# Mutating a nanobody against a response regulator receiver protein

The most distinctive residue of this site is a leucine in a loop of the target, which the starting nanobody approaches with side chains from all three CDRs. The target is a response regulator receiver protein from Pirellulaceae, possibly a single domain of it, and the binder is a 118-residue nanobody (VHH). All structures and outcomes here are computed, so read any effect on binding as a prediction that has not been measured.

Target sequence: MKSTVLFLSGDLIFASRVRAACESADKTFSLAGRLPEELNEDVGWVIVDLSTRNGVVAELMPTVSRVCPEARVVAYGPHVQVARLKGAREAGVPTVLTRGQFDAGLSSMFAD

Starting nanobody: QVQLQESGGGLVQPGGSLRLSCAASGSTISNYHVGWYRQVPGKERELVATILADGGTIFADSARGRFTISRGNAKNTVYLQMNNLKPEDTAVYYCWSIPPYSYDDKTWGQGTQVTVSS

This is the structural model for those sequences.
């Protein structure tokens, strides 16, 4: 059974690159605006694009704890948006990357 | 094969409104993710707004509170309503669509010019 990467973003252009990385690692890719309160699939990763979805960050980790507590949670955003990066860390997101760091690690990110 | 045609651009004074349309042919896009992007000459394309397959909407900070995005599924069309337009909104606006389960079939439109000038 394939694990799912849930990508929370409105950036459809970059979404294509994240999907390609998921497919290369044999993961299911799902694009959404938020983490739903009820899941019917195995979500192994939750990825937040802070440039388009910073507003979901405040409720993100409480929701993950209820719905998919084993999921790896990553937020990323533009290097210059220091307040968004800091806010994600303060909200408890375990991994917070610049866009460049996320991009550089993308090809191997979802490997088991 | 999906083709997208933008319309509704034009010249408008600051504070004015325009409604852009992204009409699809070749396939139904009612369950696609559809985004509006804009490009100012010499700059990279910038996200303006997205409507996801599940109906969720996302806006760039520059658009939040002024723009809305919606579907007219009977017309196989996605709309961008732009209110309180500013000179900074001047750009070519493109529609982009992606099927929710196959991202290899994404499609751009040809673009429609929006000019906000006094």
């Amino acid at each position: 059974m394939k694990s799912t990467v849930l990508f929370l973003s409105g950036d459809l252009i970059f979404a294509s690159r994240v999907r390609a990385a998921c497919e290369s690692a044999d993961k299911t890719f799902s694009l959404a605006g938020r983490l739903p309160e009820e899941l019917n699939e195995d979500v192994g990763w939750v990825i937040v694009d802070l440039s388009t979805r910073n507003g979901v960050v405040a409720e993100l980790m409480p929701t993950v704890s209820r719905v998919c507590p084993e999921a790896r949670v990553v937020a990323y955003g533009p290097h210059v948006q220091v307040a968004r990066l800091k806010g994600a860390r303060e909200a408890g997101v375990p991994t917070v990357l610049t866009r460049g760091q996320f991009d550089a690690g993308l090809s191997s990110m979802f490997a088991d | 094969q999906v083709q997208l045609q933008e319309s509704g651009g034009g010249l408008v004074q600051p504070g004015g409104s325009l409604r852009l349309s992204c009409a699809a042919s070749g396939s139904t896009i009612s369950n696609y993710h559809v985004g509006w992007y804009r490009q100012v000459p010499g700059k990279e394309r910038e996200l303006v707004a997205t409507i996801l397959a599940d109906g969720g909407t996302i806006f760039a900070d520059s658009a939040r509170g002024r723009f809305t995005i919606s579907r007219g599924n009977a017309k196989n069309t996605v709309y961008l309503q732009m209110n309180n337009l500013k000179p900074e909104d001047t750009a070519v606006y493109y529609c982009w669509s992606i099927p929710p389960y196959s991202y290899d079939d994404k499609t751009w439109g040809q673009g429609t010019q929006v000019t906000v000038s006094s």

Numbering runs sequentially along each chain, with no antibody scheme. That leucine is target L12, and binder H33, T50, W96 and I98 surround it. The neighboring target I13 meets binder Y37, W96 and W108. CDR2 lies against target G10, L31, A32, T52 and R53. Salt bridges join binder D104 to target R19 and binder D61 to target R84.

Mutations are always in the nanobody. Each mutant is compared with the reference, meaning the best design up to that point.

## G56E/I98V

G56E/I98V ranks better than the starting design. In CDR2, G56 has no lasting contact with the target, whereas E56 lies against target G33 and forms salt bridges with R34 and R53. A carboxylate is a natural partner for these arginines. In CDR3, I98 rests on target L12, and the shorter valine only grazes it.

The new charge pairing looks like the source of the gain, although this mutant alone cannot separate the mutations. Both carry forward into the new reference.

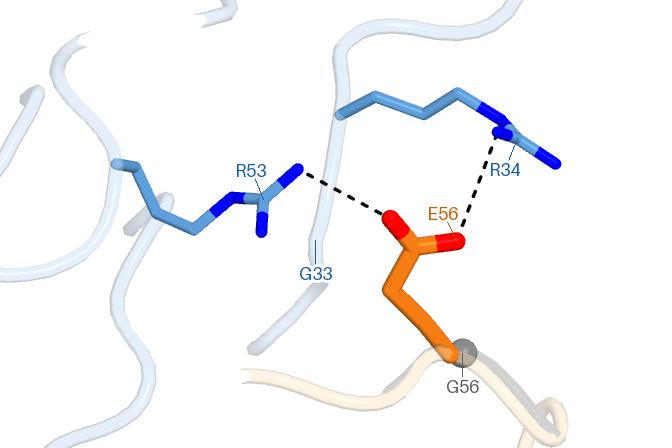
G56E beside target G33, R34 and R53, with the old side chain in gray, the new one in orange and target residues in blue. Here and below, any dashes link polar atoms that lie close in one sampled model; the text follows the consensus of the predictions, so the two can differ.

## V98G

With V98G, the design ranks far worse, and the model cannot place the nanobody with confidence. V98 only brushes target L12, so the lost contact hardly explains so large a drop. Glycine also frees the backbone, and my inference is that CDR3 needs a side chain here to hold its shape. The reference keeps V98.

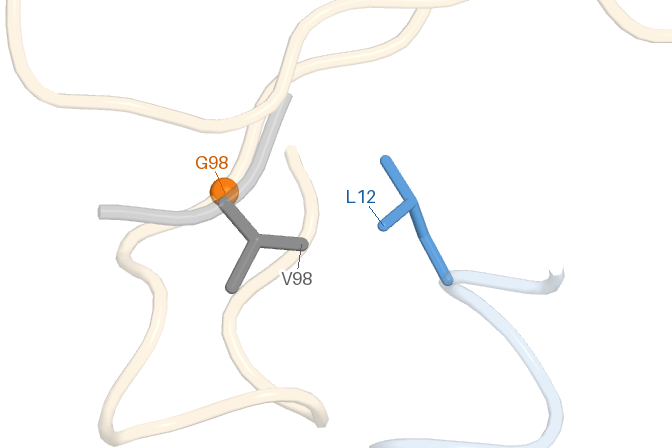
V98G laid onto the earlier design's pose, with target L12.

## S102D

S102D leaves the ranking about where it was. In CDR3, S102 makes a glancing contact with target R19. An aspartate could in principle pair with that arginine, but D102 holds no steady contact at all. Placing an opposite charge nearby does not guarantee a salt bridge, and the mutation is not kept.

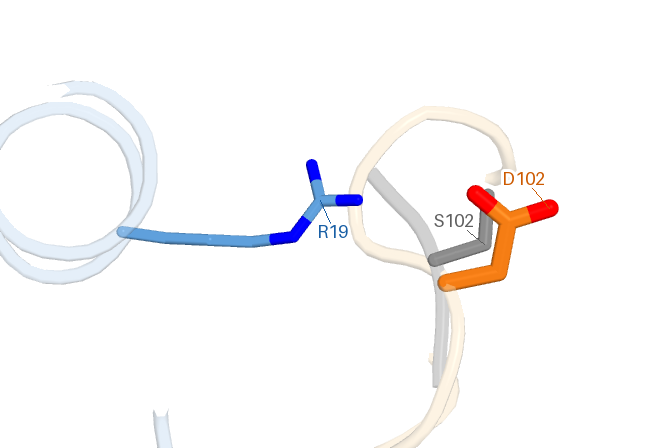
S102D with target R19.

## V34N

The V34N mutant ranks worse. Valine and asparagine at this CDR1 position both skim target L12, so the contacts do not account for the difference. This side chain usually points into a nanobody's core, where a polar amide could unsettle the support for neighboring H33. V34 stays.

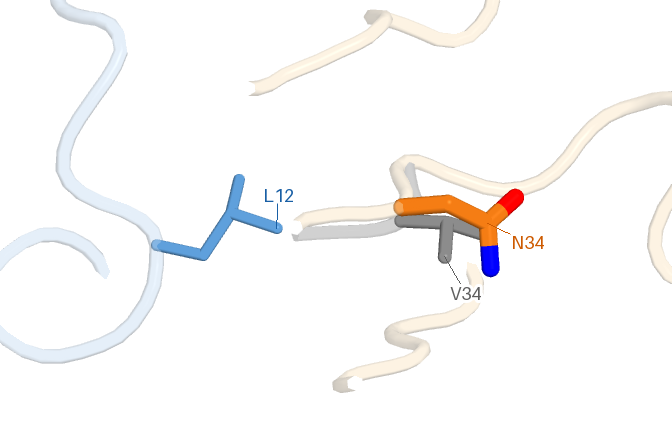
V34N with target L12.

## G35L

G35L ranks far worse than the reference. G35, in CDR1, is just within reach of target L12, and the leucine version has no reliable predicted pose. The likely problem is space: having no side chain, glycine leaves room for the target's loop and for the binder residues around it. A leucine would compete for that room, and the reference keeps G35.

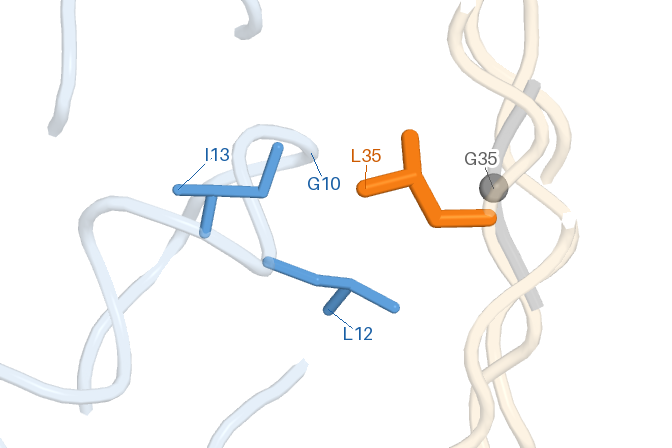
G35L with target G10, L12 and I13.

## H33M

Introducing H33M makes the design rank far worse. The CDR1 histidine sits against both L12 and L31 of the target, while with methionine the model finds no convincing arrangement of the complex. Methionine might seem a good match for leucines, but it is flexible and lacks the flat ring and hydrogen-bonding nitrogens of histidine. Shape probably matters here more than hydrophobicity alone, so H33 is retained.

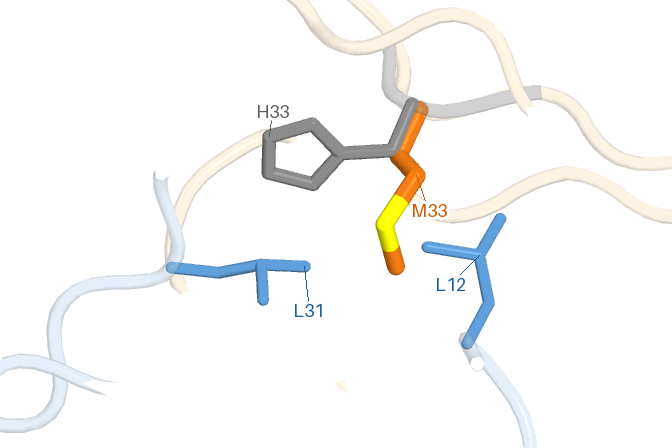
H33M superimposed on the earlier design's pose, with target L12 and L31.

## I58L

I58L ranks worse. In CDR2, I58 leans on target G10, T52 and R53. Leucine keeps G10 and R53 but loses T52, and a new contact elsewhere, between binder L47 and target D11, does not make up the difference. The side chains are isomers, which suggests that leucine's more distant branch point puts its bulk in an awkward place. The reference is unchanged.

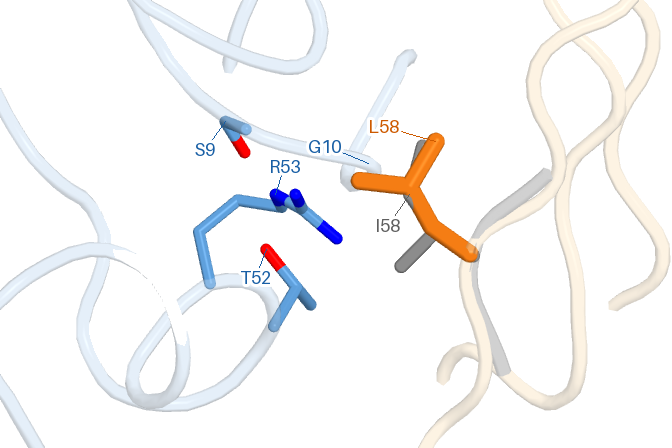
I58L among target S9, G10, T52 and R53.

## I58A

I58A, at the same position, ranks better. Alanine keeps only the contact with target T52, and binder L52 loses touch with target A32. In exchange, hydrogen bonds appear from binder D54 to the backbone of target G33, from the backbone of binder T57 to target R53, and from binder D61 to target Q81.

My reading is that removing bulk lets CDR2 settle where its polar groups can reach partners. A side chain can touch plenty of the target and still hold its neighbors away. I58A joins the reference.

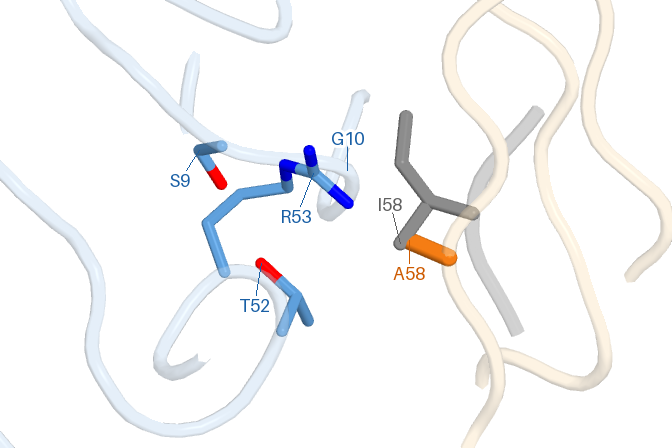
I58A among target S9, G10, T52 and R53.

## D54S/Y103F

Together, D54S/Y103F rank worse. In CDR2, D54 hydrogen-bonds to the backbone of target G33 and, through its own backbone, to R34. Serine keeps neither bond. In CDR3, phenylalanine preserves the tyrosine's contacts with target A15, S16, R19 and F29 and adds L31, but without the hydroxyl it loses the hydrogen bond to the L12 backbone.

Binder L52 also comes away from target L31, and binder A58 from target T52. Each mutation removes polar anchoring, so either could be responsible, and neither is kept.

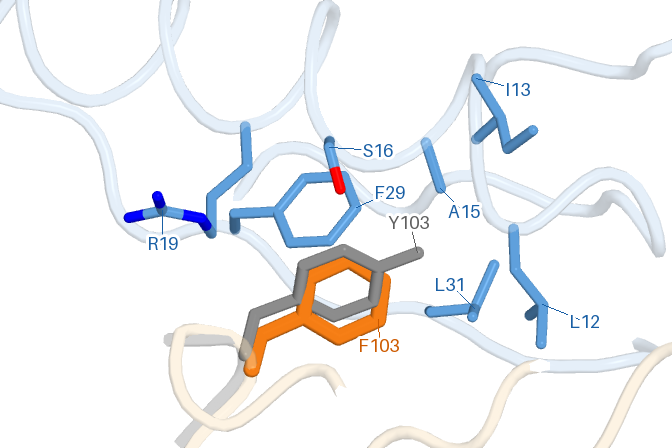
Y103F with target L12, I13, A15, S16, R19, F29 and L31.

## T57S/A58L

The ranking is far worse for T57S/A58L. The backbone hydrogen bond from position 57 to target R53 disappears with serine. L58 reaches target S9, G10, T52 and R53, where alanine meets only T52. Binder L52 regains target A32, while binder D54 loses its bond to the G33 backbone.

This largely reverses the changes seen with I58A, which fits the idea that bulk at 58 displaces the CDR2 hydrogen bonds. T57S may contribute as well. The reference keeps T57 and A58.

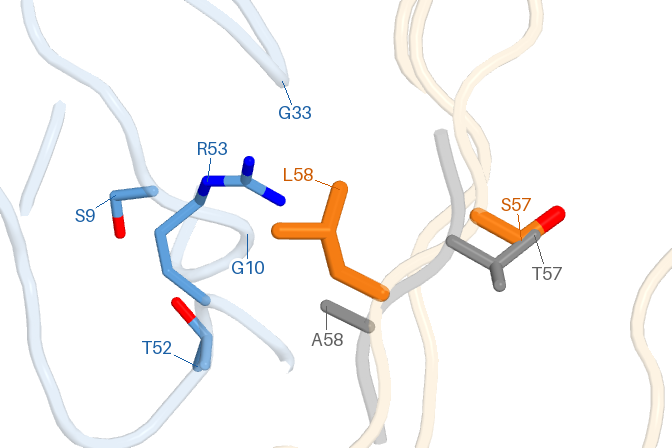
A58L and T57S with target S9, G10, G33, T52 and R53.

## V98I

Restoring isoleucine with V98I makes no real difference to the ranking. V98 has no persistent target contact in the current reference, and I98 reaches L12 again, without evident benefit. Either beta-branched residue seems to serve, in contrast to glycine. This also points to G56E as the useful half of G56E/I98V, although the background has since changed. V98 remains.

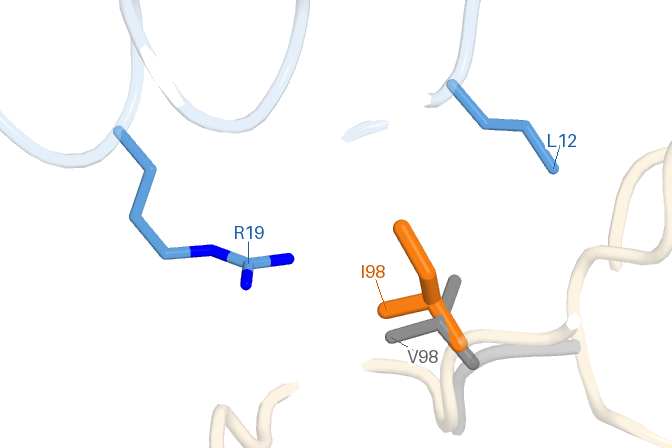
V98I with target L12 and R19.

## E56G/D104G

E56G/D104G ranks far worse. Without E56, the salt bridges to target R34 and R53 and the contact with G33 are gone, leaving only a faint touch on R53. Without D104, CDR3 loses its salt bridge to target R19. Binder L52 also slips off target L31.

Acidic partners for the arginines vanish from both sides of the site at once, and both loops gain a flexible glycine, so the blame cannot be divided from this mutant. It is not carried forward.

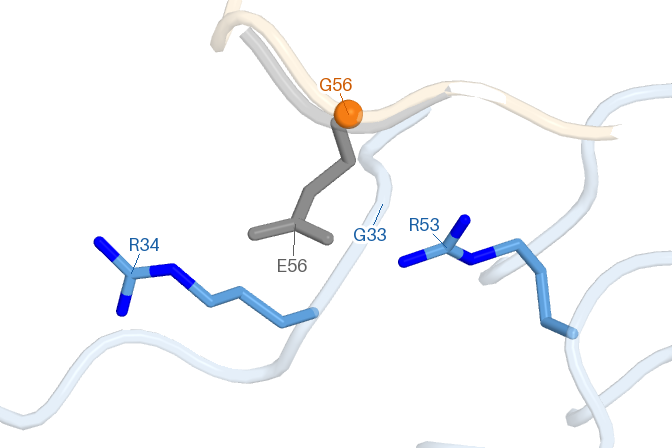
E56G with target G33, R34 and R53.

## T50H/L52S

T50H/L52S comes out ranking far worse, with no trustworthy pose. In the reference, T50 hydrogen-bonds to the backbone of target G10 and fits against G10 and L12, while L52 covers target L31. Histidine may be too large for the threonine's place, and serine offers little to a hydrophobic neighbor. Either could be enough to disrupt CDR2, and both are dropped.

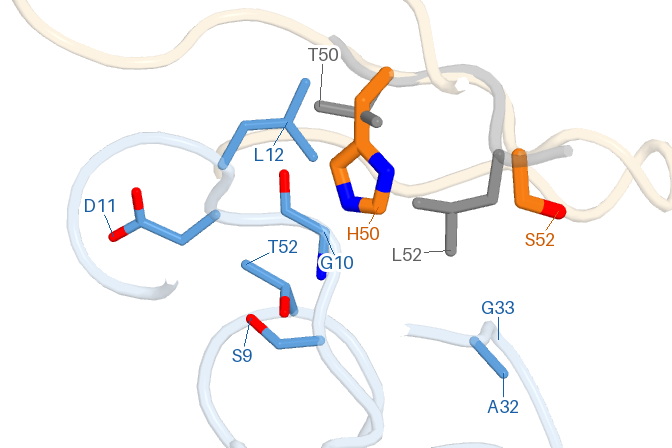
T50H and L52S overlaid on the earlier design's pose, with target S9, G10, D11, L12, A32, G33 and T52.

## L52G

On its own, L52G also ranks far worse, and the placement of the nanobody is again uncertain. Glycine removes the side chain that meets target L31, this time with T50 intact. Both mutants that take away this leucine fare badly, which suggests that its hydrophobic bulk is needed to cover L31, to brace CDR2, or both. L52 stays.

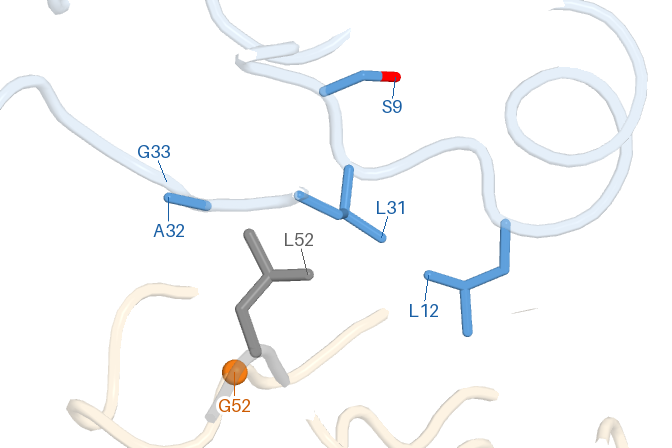
L52G laid onto the earlier design's pose, with target S9, L12, L31, A32 and G33.

## D54Y/Y103E

The D54Y/Y103E mutant ranks far worse and yields no dependable model of the complex. A bulky ring replaces the aspartate that bonds to target G33 and R34. Meanwhile, a charged side chain replaces the tyrosine that lies across target A15, S16, R19 and F29 and bonds to the L12 backbone.

Glutamate might pair with R19, but it is a poor cover for a partly hydrophobic surface. These positions have only been changed together, so their separate roles remain unresolved. The reference keeps both residues.

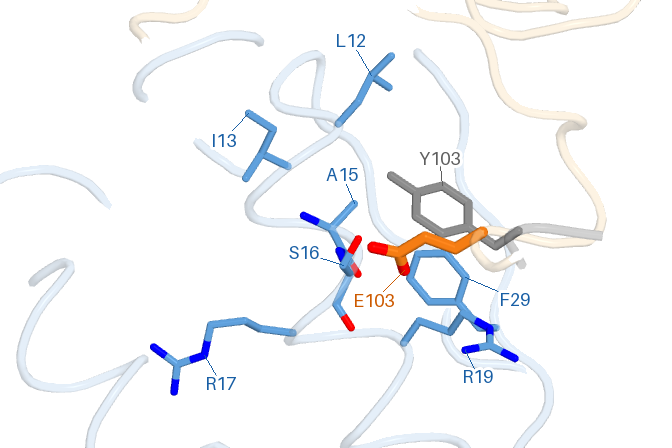
Y103E superimposed on the earlier design's pose, with target L12, I13, A15, S16, R17, R19 and F29.

## W96L

W96L ranks better. The CDR3 tryptophan contacts target L12 and I13, and leucine keeps only L12. Binder Y37 also gives up its hydrogen bond to the I13 backbone. However, binder V98 now rests against target L12, and binder K106 gains a hydrogen bond to target S16.

A smaller hydrophobic side chain plausibly lets the rest of CDR3 fit more closely around L12, much as alanine seems to help CDR2. W96L becomes part of the reference.

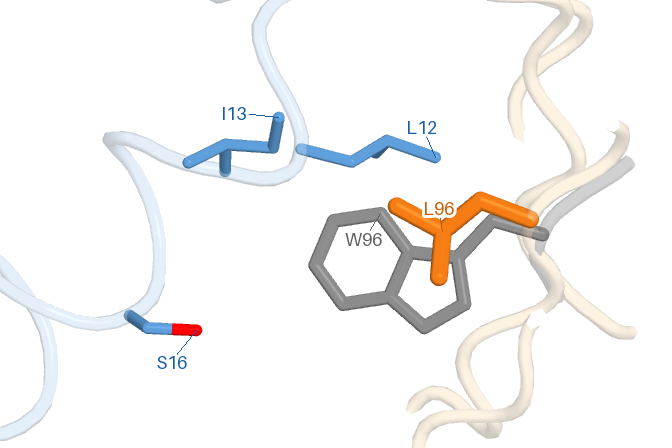
W96L with target L12, I13 and S16.

## D104I

For D104I, the ranking is essentially unchanged. The salt bridge to target R19 gives way to a marginal contact with isoleucine, so this charge pair appears dispensable. That shifts suspicion for the E56G/D104G result toward E56G, although glycine at 104 could carry a backbone cost that isoleucine does not. The reference keeps D104.

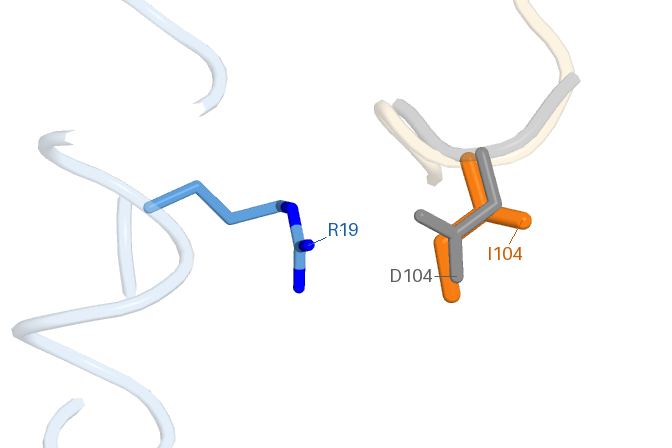
D104I with target R19.

## V34L

V34L ranks on a par with the reference. Like valine, leucine makes only slight contact with target L12. Tolerating leucine but not asparagine fits a position that needs hydrophobic character for the nanobody's own structure. The mutation is not adopted.

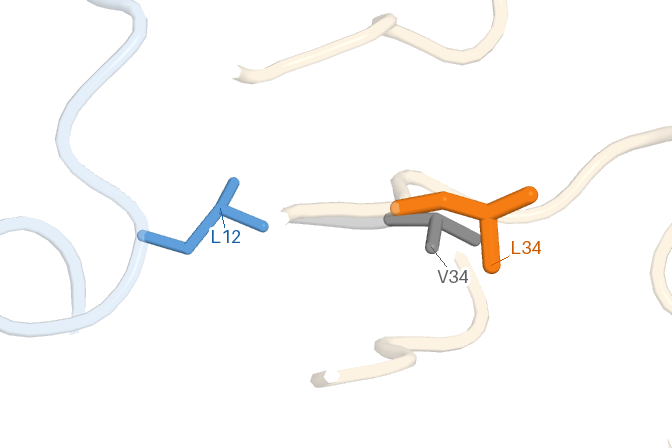
V34L with target L12.

## The final design and what the target wants

The best design overall is G56E/I58A/W96L/I98V. It ranks far better than the start, and its interface is predicted with confidence.

Final nanobody: QVQLQESGGGLVQPGGSLRLSCAASGSTISNYHVGWYRQVPGKERELVATILADGETAFADSARGRFTISRGNAKNTVYLQMNNLKPEDTAVYYCLSVPPYSYDDKTWGQGTQVTVSS

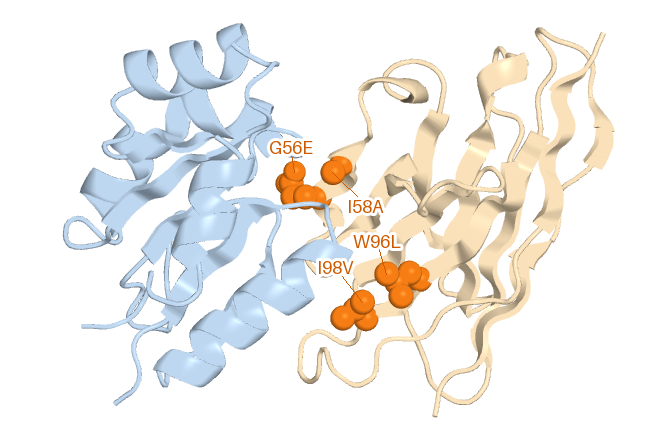
The whole final complex, with the target in pale blue, the binder in pale orange and side chains that differ from the start as orange spheres.

The predictions favor a close fit around target L12 and L31. On the binder, that means the H33 ring against both, L52 against L31, and no side chain at 35. Leucine is preferred to tryptophan at 96, valine or isoleucine suits 98, and valine or leucine suits 34. T50 and Y37 bond to the backbone of the target's loop, Y37 and W108 cover target I13, and Y103 spans target R19, F29 and L31. These last four binder residues are sensible to keep, though none is tested alone.

Around target G33, R34 and R53, the predictions favor glutamate at binder position 56 and a small residue at 58, with D54 and the T57 backbone free to form hydrogen bonds. Charge seems less important near target R19, where adding D102 or replacing D104 with isoleucine changes little. Binder D61 pairs with target Q81 and R84, while binder R64 puts a like charge close to R84, and neither position is explored.

The changes the predictions disfavor are bulk at 35 or 58, methionine at 33, a polar amide at 34, and glycine at 52 or 98. More contact is not automatically an advantage against this target: at 58 and 96, the smaller side chain touches less of it, yet its neighbors gain contacts and the design ranks better.